Substitutions in a minibinder against an Acetobacteraceae GYD domain-containing protein

Target sequence: MPHFMYEWSFTAAQAKALVENPQDREAPARQVVEAFGGRLLCYYFMLGKRDGMLVAEFPDTESAAACSMRVASSGAFTAFRTHALMTSAEAQRSMQKVKAASFAYHPPAG

Starting binder sequence: GKSLAELQAEEAAAEQRKKGLRQAIKQLAKQPGDPKANKRAEELEDISGRENIRFWALLFAIQAKKRQ

All structures and binding effects described here were predicted by computation, and none is an experimental finding.

1. The first variant combined R22L, G49W and L59Q. In the starting binder, R22 rested against target T78, G49 grazed target G48 and K49, and L59 packed on target A15, K16 and V19. Bottom line on this combination: much poorer predicted binding. No reliable complex emerged. A polar glutamine on a largely nonpolar patch, or a tryptophan in a glycine's space, could have been responsible.

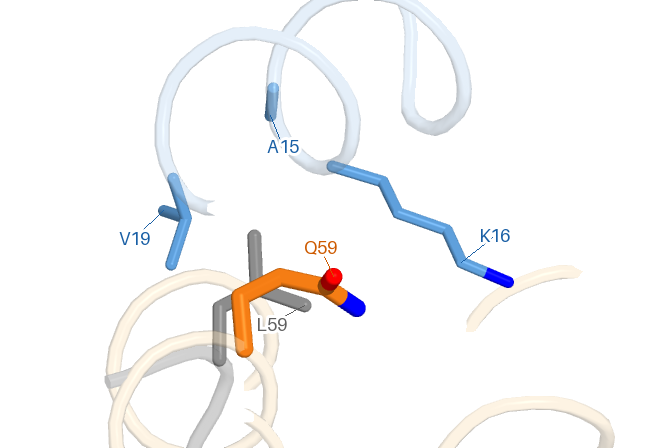
L59Q beside target A15, K16 and V19, with the old side chain gray, the new one orange and target residues blue. Each close-up shows one of several predicted models, with close polar atoms joined by dashes; the discussion ignores those that don't recur across predictions.

2. S48Y replaced a serine in the binder's second helix that had no steady contact with the target. What was modeled here appeared to enhance binding, and the variant became the current lead. The tyrosine packed on target K49, probably reaching a surface too distant for serine. Binder E45 gained a salt bridge with target R50, although binder R22 also came close to that like charge.

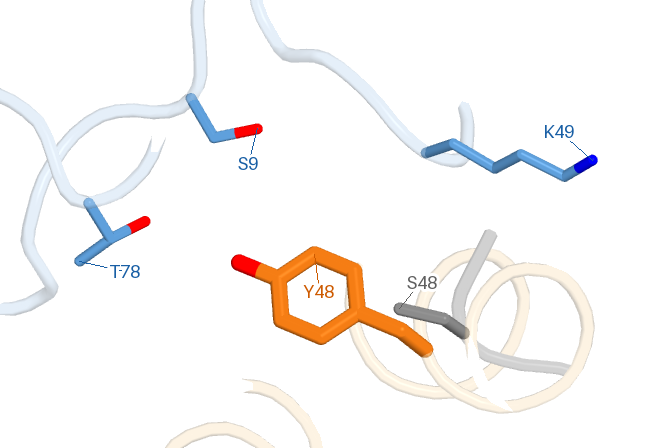
S48Y with target S9, K49 and T78.

3. E11A, G20Q and R50D were made together. Binder E11 had formed a salt bridge with target K16, while binder G20 and R50 had no lasting contacts. The combined change was predicted to hurt binding severely. The binder could not be placed with confidence. Alanine could not have kept the salt bridge, but its share of the loss was unresolved.

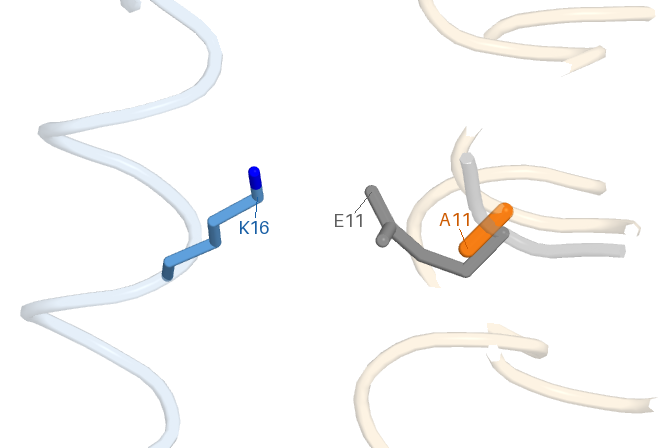
E11A with target K16.

4. R50D was next made alone, reversing the charge of a binder residue without a steady target partner. Bottom line on R50D: far poorer computed binding. The aspartate found no partner either, while binder Y48 lost its packing on target K49 and binder Q63 left target E20. The effect seemed indirect, and the contacts did not reveal its cause.

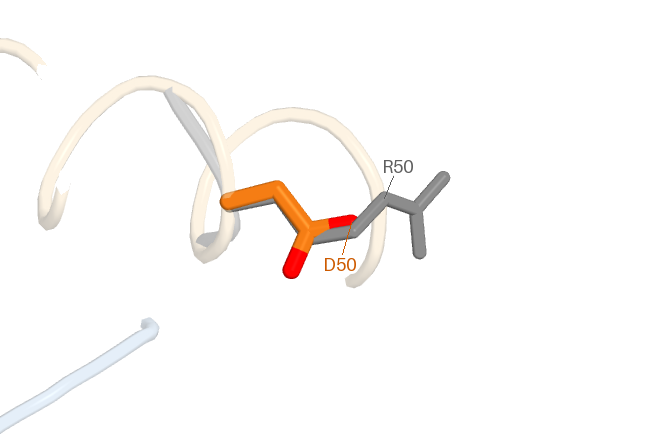
R50D, with no target residue near enough to be drawn.

5. This variant carried K26N, D46W and L59Y. Binder K26 had hydrogen-bonded to the backbone of target T78, D46 had paired with target K49, and L59 had covered target A15, K16 and V19. In the model, the set appeared to impair binding greatly. No credible pose was found. A shortened hydrogen-bond donor, a missing charge and an added ring were all plausible causes.

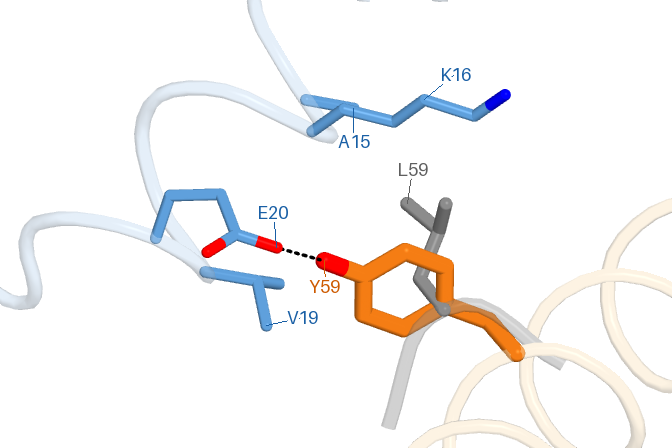
L59Y with target A15, K16, V19 and E20.

6. Y48D, N52M and L59R altered the second helix. Binder Y48 had leaned on target K49, N52 had hydrogen-bonded to target D51 and the G48 backbone, and L59 had occupied the patch around target V19. These changes hurt predicted binding badly. The position of the binder became uncertain. Methionine could not reproduce asparagine's hydrogen bonds, and arginine would have brought positive charge near target K16, but neither effect was isolated.

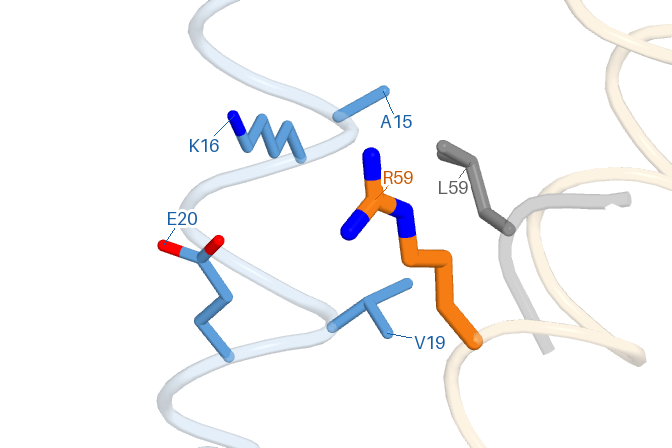
L59R with target A15, K16, V19 and E20.

7. R22E, Q27E and R50D each made the binder more negative. Its R22 had touched target T78 while lying near target R50, and its Q27 and R50 had lacked stable contacts. Bottom line on the trio: improved predicted binding, making this the current lead. E22 packed on target T11 and hydrogen-bonded to the A12 backbone, D50 formed a salt bridge with target K49, and E27 stayed unengaged. Binder K18 settled on target A12, and Y48 traded its packing on target K49 for a hydrogen bond to the F10 backbone. Since R50D had been unfavorable alone, its effect apparently depended on its companions, perhaps through relief of the repulsion between binder R22 and target R50.

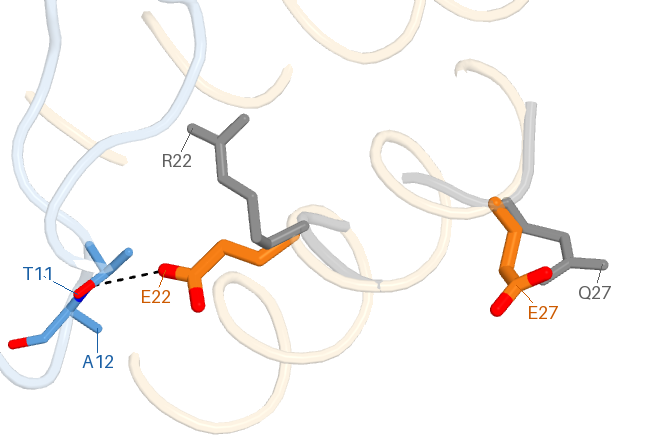
R22E and Q27E with target T11 and A12, the old binder laid onto the new pose.

8. L59H exchanged the binder leucine that lay across target A15, K16 and V19. The substitution, as modeled, appeared to impair binding sharply. Histidine retained only V19. Binder E11 and E15 also lost contacts with target K16, and F55 left target A12. A flat, polar ring probably fitted this helical face less well than a branched aliphatic group.

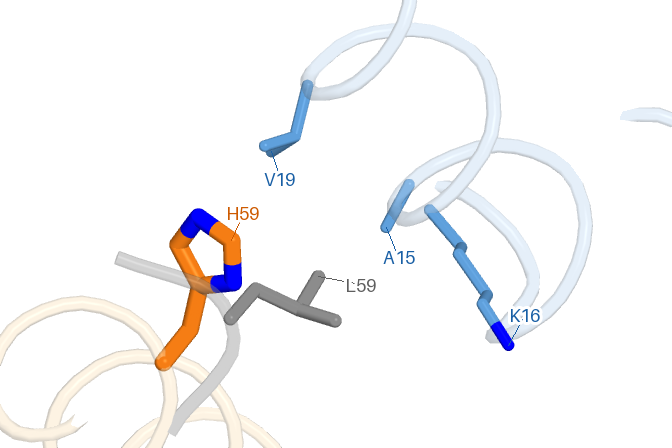
L59H with target A15, K16 and V19.

9. E15L and E22I replaced glutamates in the first helix with hydrophobic residues. Binder E15 had packed and formed a salt bridge with target K16, and E22 had engaged target T11 and the A12 backbone. The paired change was computed to hurt binding greatly. It yielded no dependable structure of the complex. Neither new side chain could accept a hydrogen bond or balance a charge, which may explain the result.

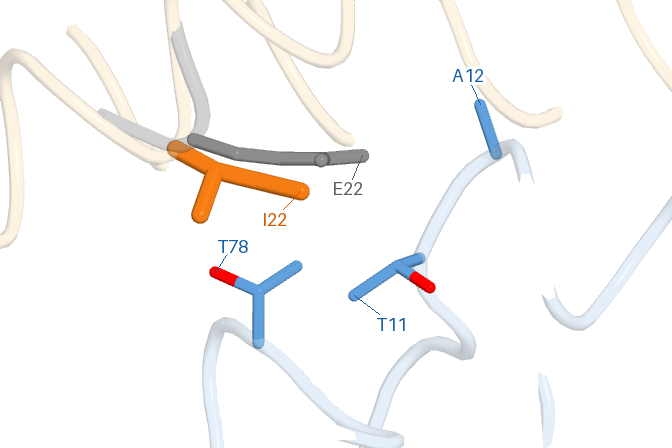
E22I with target T11, A12 and T78, the variant laid onto the earlier design's pose.

10. E22H, N52S and K66T were combined. Binder E22 had met target T11 and A12, N52 had hydrogen-bonded to target D51 and the K49 backbone, and K66 had brushed target E20. Bottom line on these substitutions: much weaker expected binding. H22 touched only target T78, S52 scarcely reached target D51, and T66 had no steady contact. Binder Y48 gained a hydrogen bond to target T78, but this probably could not offset those lost at positions 22 and 52.

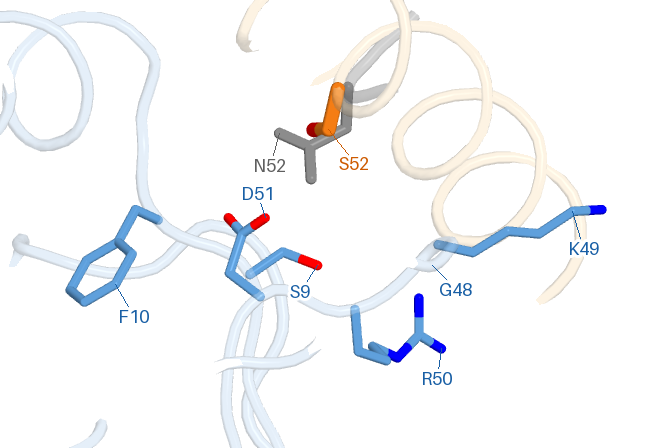
N52S with target S9, F10, G48, K49, R50 and D51.

11. E22R restored the original arginine in place of the binder glutamate bound to target T11 and A12. What was modeled in this case appeared to impair binding heavily. Arginine returned to target T78 and the vicinity of target R50, while binder K18 left target A12 and E45 lost a salt bridge with target R81. This reversal showed that E22 mattered to the gain in variant 7, most likely by accepting a backbone hydrogen bond and avoiding charge repulsion.

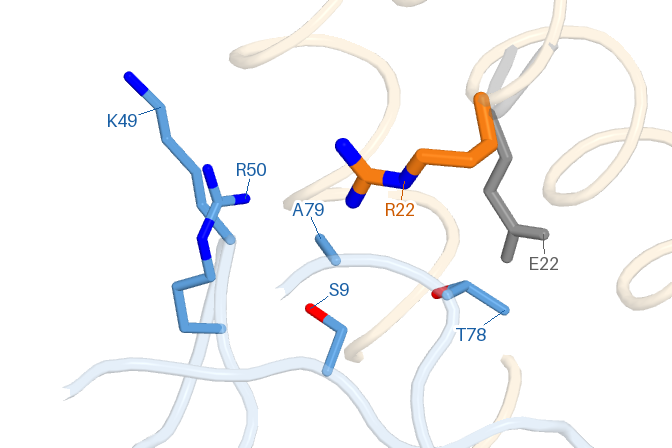
E22R with target S9, K49, R50, T78 and A79, the old binder laid onto the new pose.

12. L59V shortened the binder side chain spanning target A15, K16 and V19. The change hurt predicted binding, though less than histidine had. Valine kept only V19, and binder Q63 lost its contacts with target V19 and E20. Hydrophobic character alone was evidently insufficient, and leucine's extra reach seemed to matter.

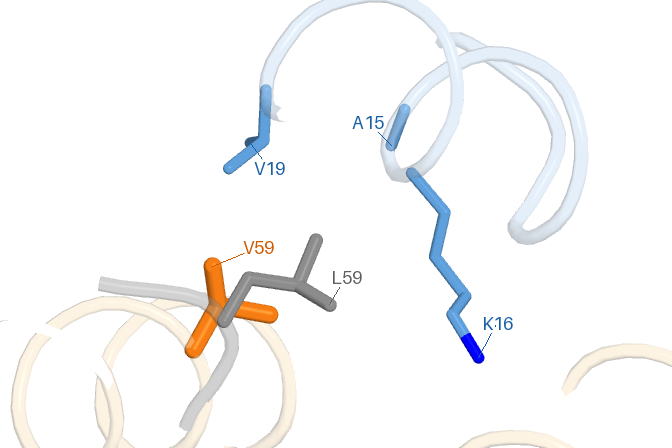
L59V with target A15, K16 and V19.

13. K18M and P32S were introduced together. Binder K18 had packed on target A12, whereas P32 lay in a loop with no persistent target contact. Bottom line on the pair: improved computed binding, and this variant became the current lead. M18 kept the A12 contact, and S32 remained free. Binder E22 added packing on target T78, E45 gained a backbone hydrogen bond with target R50, and Y48 gained one to the target A12 backbone, although Q63 lost its bond to target E20. Uncharged methionine may have suited the alanine's methyl group better, but an effect of the loop could not be excluded.

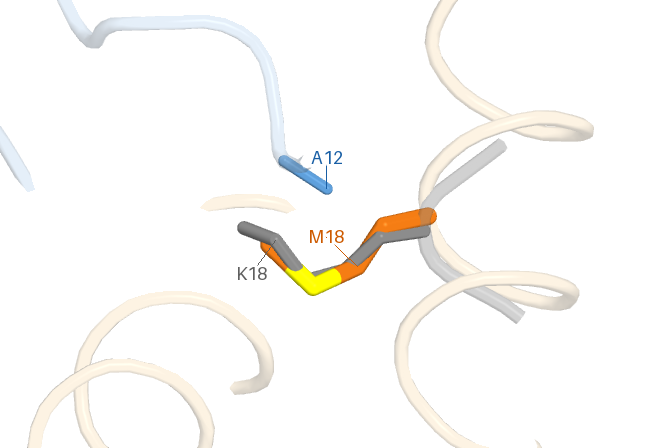
K18M with target A12.

14. The next variant carried M18R, E22Q and L59Q. Binder M18 had rested on target A12, E22 had engaged target T11, T78 and the A12 backbone, and L59 had contacted target A15, K16 and V19. The modeled combination appeared to impair binding drastically. No trustworthy pose resulted. Two nonpolar side chains had become polar and an acid had been neutralized, so the loss could not be assigned to one substitution.

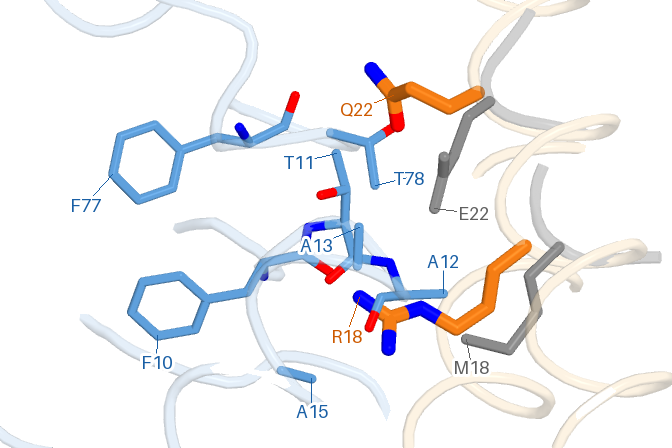
E22Q and M18R with target residues including T11, A12, A15 and T78, the variant laid onto the earlier design's pose.

15. L59Y was made on its own, at the binder leucine facing target A15, K16 and V19. The change was predicted to hurt binding substantially. Tyrosine touched V19 and hydrogen-bonded to target E20, but gave up A15 and K16. Binder E11 lost its salt bridge to target K16, F55 left target A12, and N52 released the target K49 backbone. The larger ring probably disturbed the surrounding fit more than its new bond could repay.

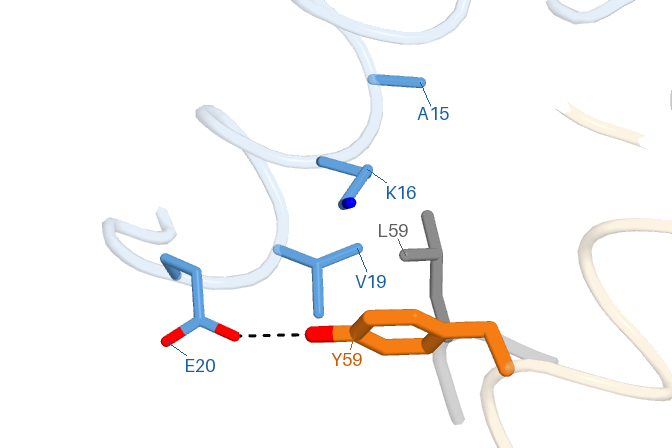
L59Y with target A15, K16, V19 and E20.

16. E22R was paired with I53V. Binder E22 had contacted target T11, A12 and T78, and I53 had packed on target G48 and K49. Bottom line on this variant: far poorer modeled binding. The complex had no well-defined arrangement. The arginine, already costly in variant 11, was the likelier cause, leaving valine's effect unknown.

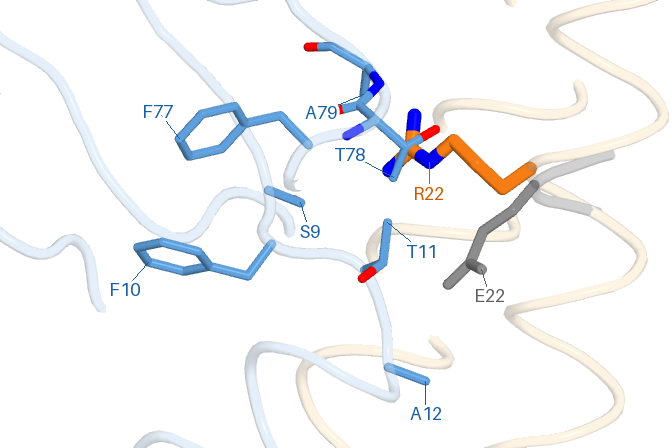
E22R with target residues including T11, A12 and T78, the variant laid onto the earlier design's pose.

17. E22H alone replaced the binder glutamate that packed on target T11 and T78 and bonded to the A12 backbone. In the prediction, it appeared to impair binding strongly. Histidine kept only T78. Binder E45 lost contacts with target R50 and A79, and Y48 lost its bond to the target F10 backbone. Because histidine is usually neutral, avoiding positive charge seemed insufficient here; the carboxylate's hydrogen bond was probably needed too.

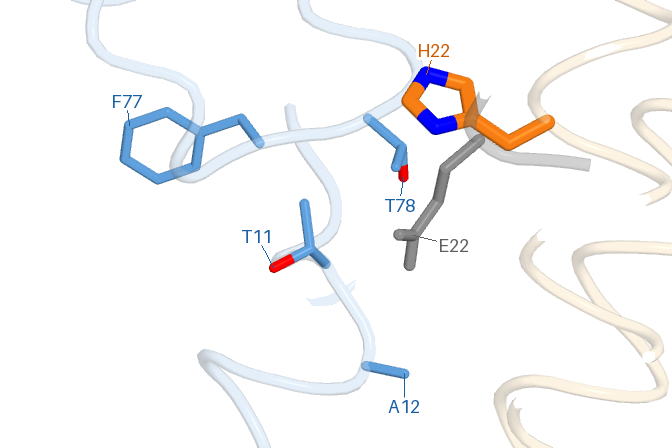
E22H with target T11, A12, F77 and T78.

18. E11V, E42D and I53F were combined. Binder E11 had packed and paired with target K16, E42 had only skimmed target R81, and I53 had lain against target G48 and K49. These changes hurt expected binding by a wide margin. D42 formed a salt bridge with R81, but V11 lost K16 and F53 kept only G48. Hydrogen bonds from binder E45 to target R50 and from N52 to target K49 also disappeared. The losses apparently outweighed the new ion pair.

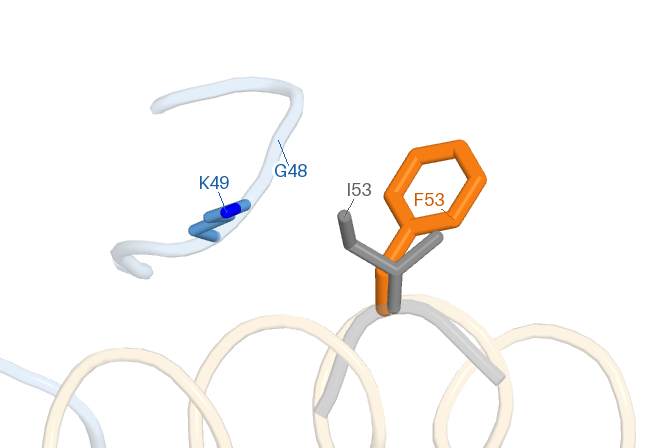
I53F with target G48 and K49.

Variant 13 was the best design overall, carrying K18M, R22E, Q27E, P32S, S48Y and R50D. Its interface was modeled with confidence, and its predicted binding was far better than that of the starting binder.

Final binder sequence: GKSLAELQAEEAAAEQRMKGLEQAIKELAKQSGDPKANKRAEELEDIYGDENIRFWALLFAIQAKKRQ

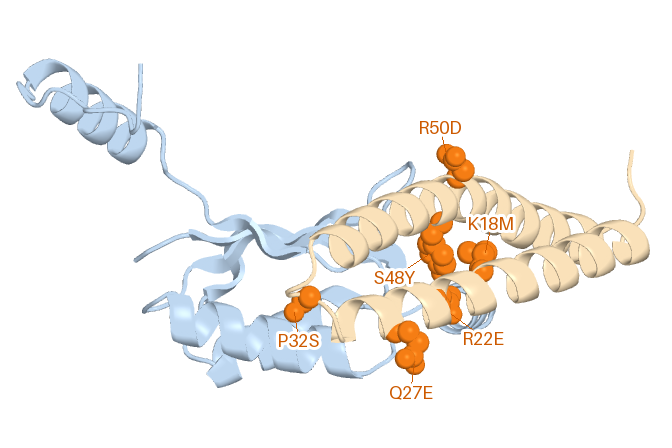
The final complex, with the target pale blue, the binder pale orange and side chains that differ from the start as orange spheres.

The predictions favored nonpolar cover for target A12, A15 and V19, supplied by binder M18, F55, W56, L59 and F60. At position 59, leucine surpassed shorter, polar and larger replacements, although F55, W56 and F60 were never varied. Glutamate was preferred at binder position 22, beside target T11 and the A12 backbone, and tyrosine surpassed serine at position 48, ultimately bonding to the target F10 and A12 backbone.

Around this core, the favored design set acids against the target's basic residues: E11 and E15 against K16, D46 and D50 against K49, and E45 against R81. Binder N52 and W56 hydrogen-bonded to target D51, and I53 packed on target G48 and K49. Support for these individual choices was less direct, as most were altered only in combination or not at all. The models argued most clearly against arginine or histidine at binder position 22, histidine, tyrosine or valine at 59, and an aspartate at 50 while arginine remained at 22.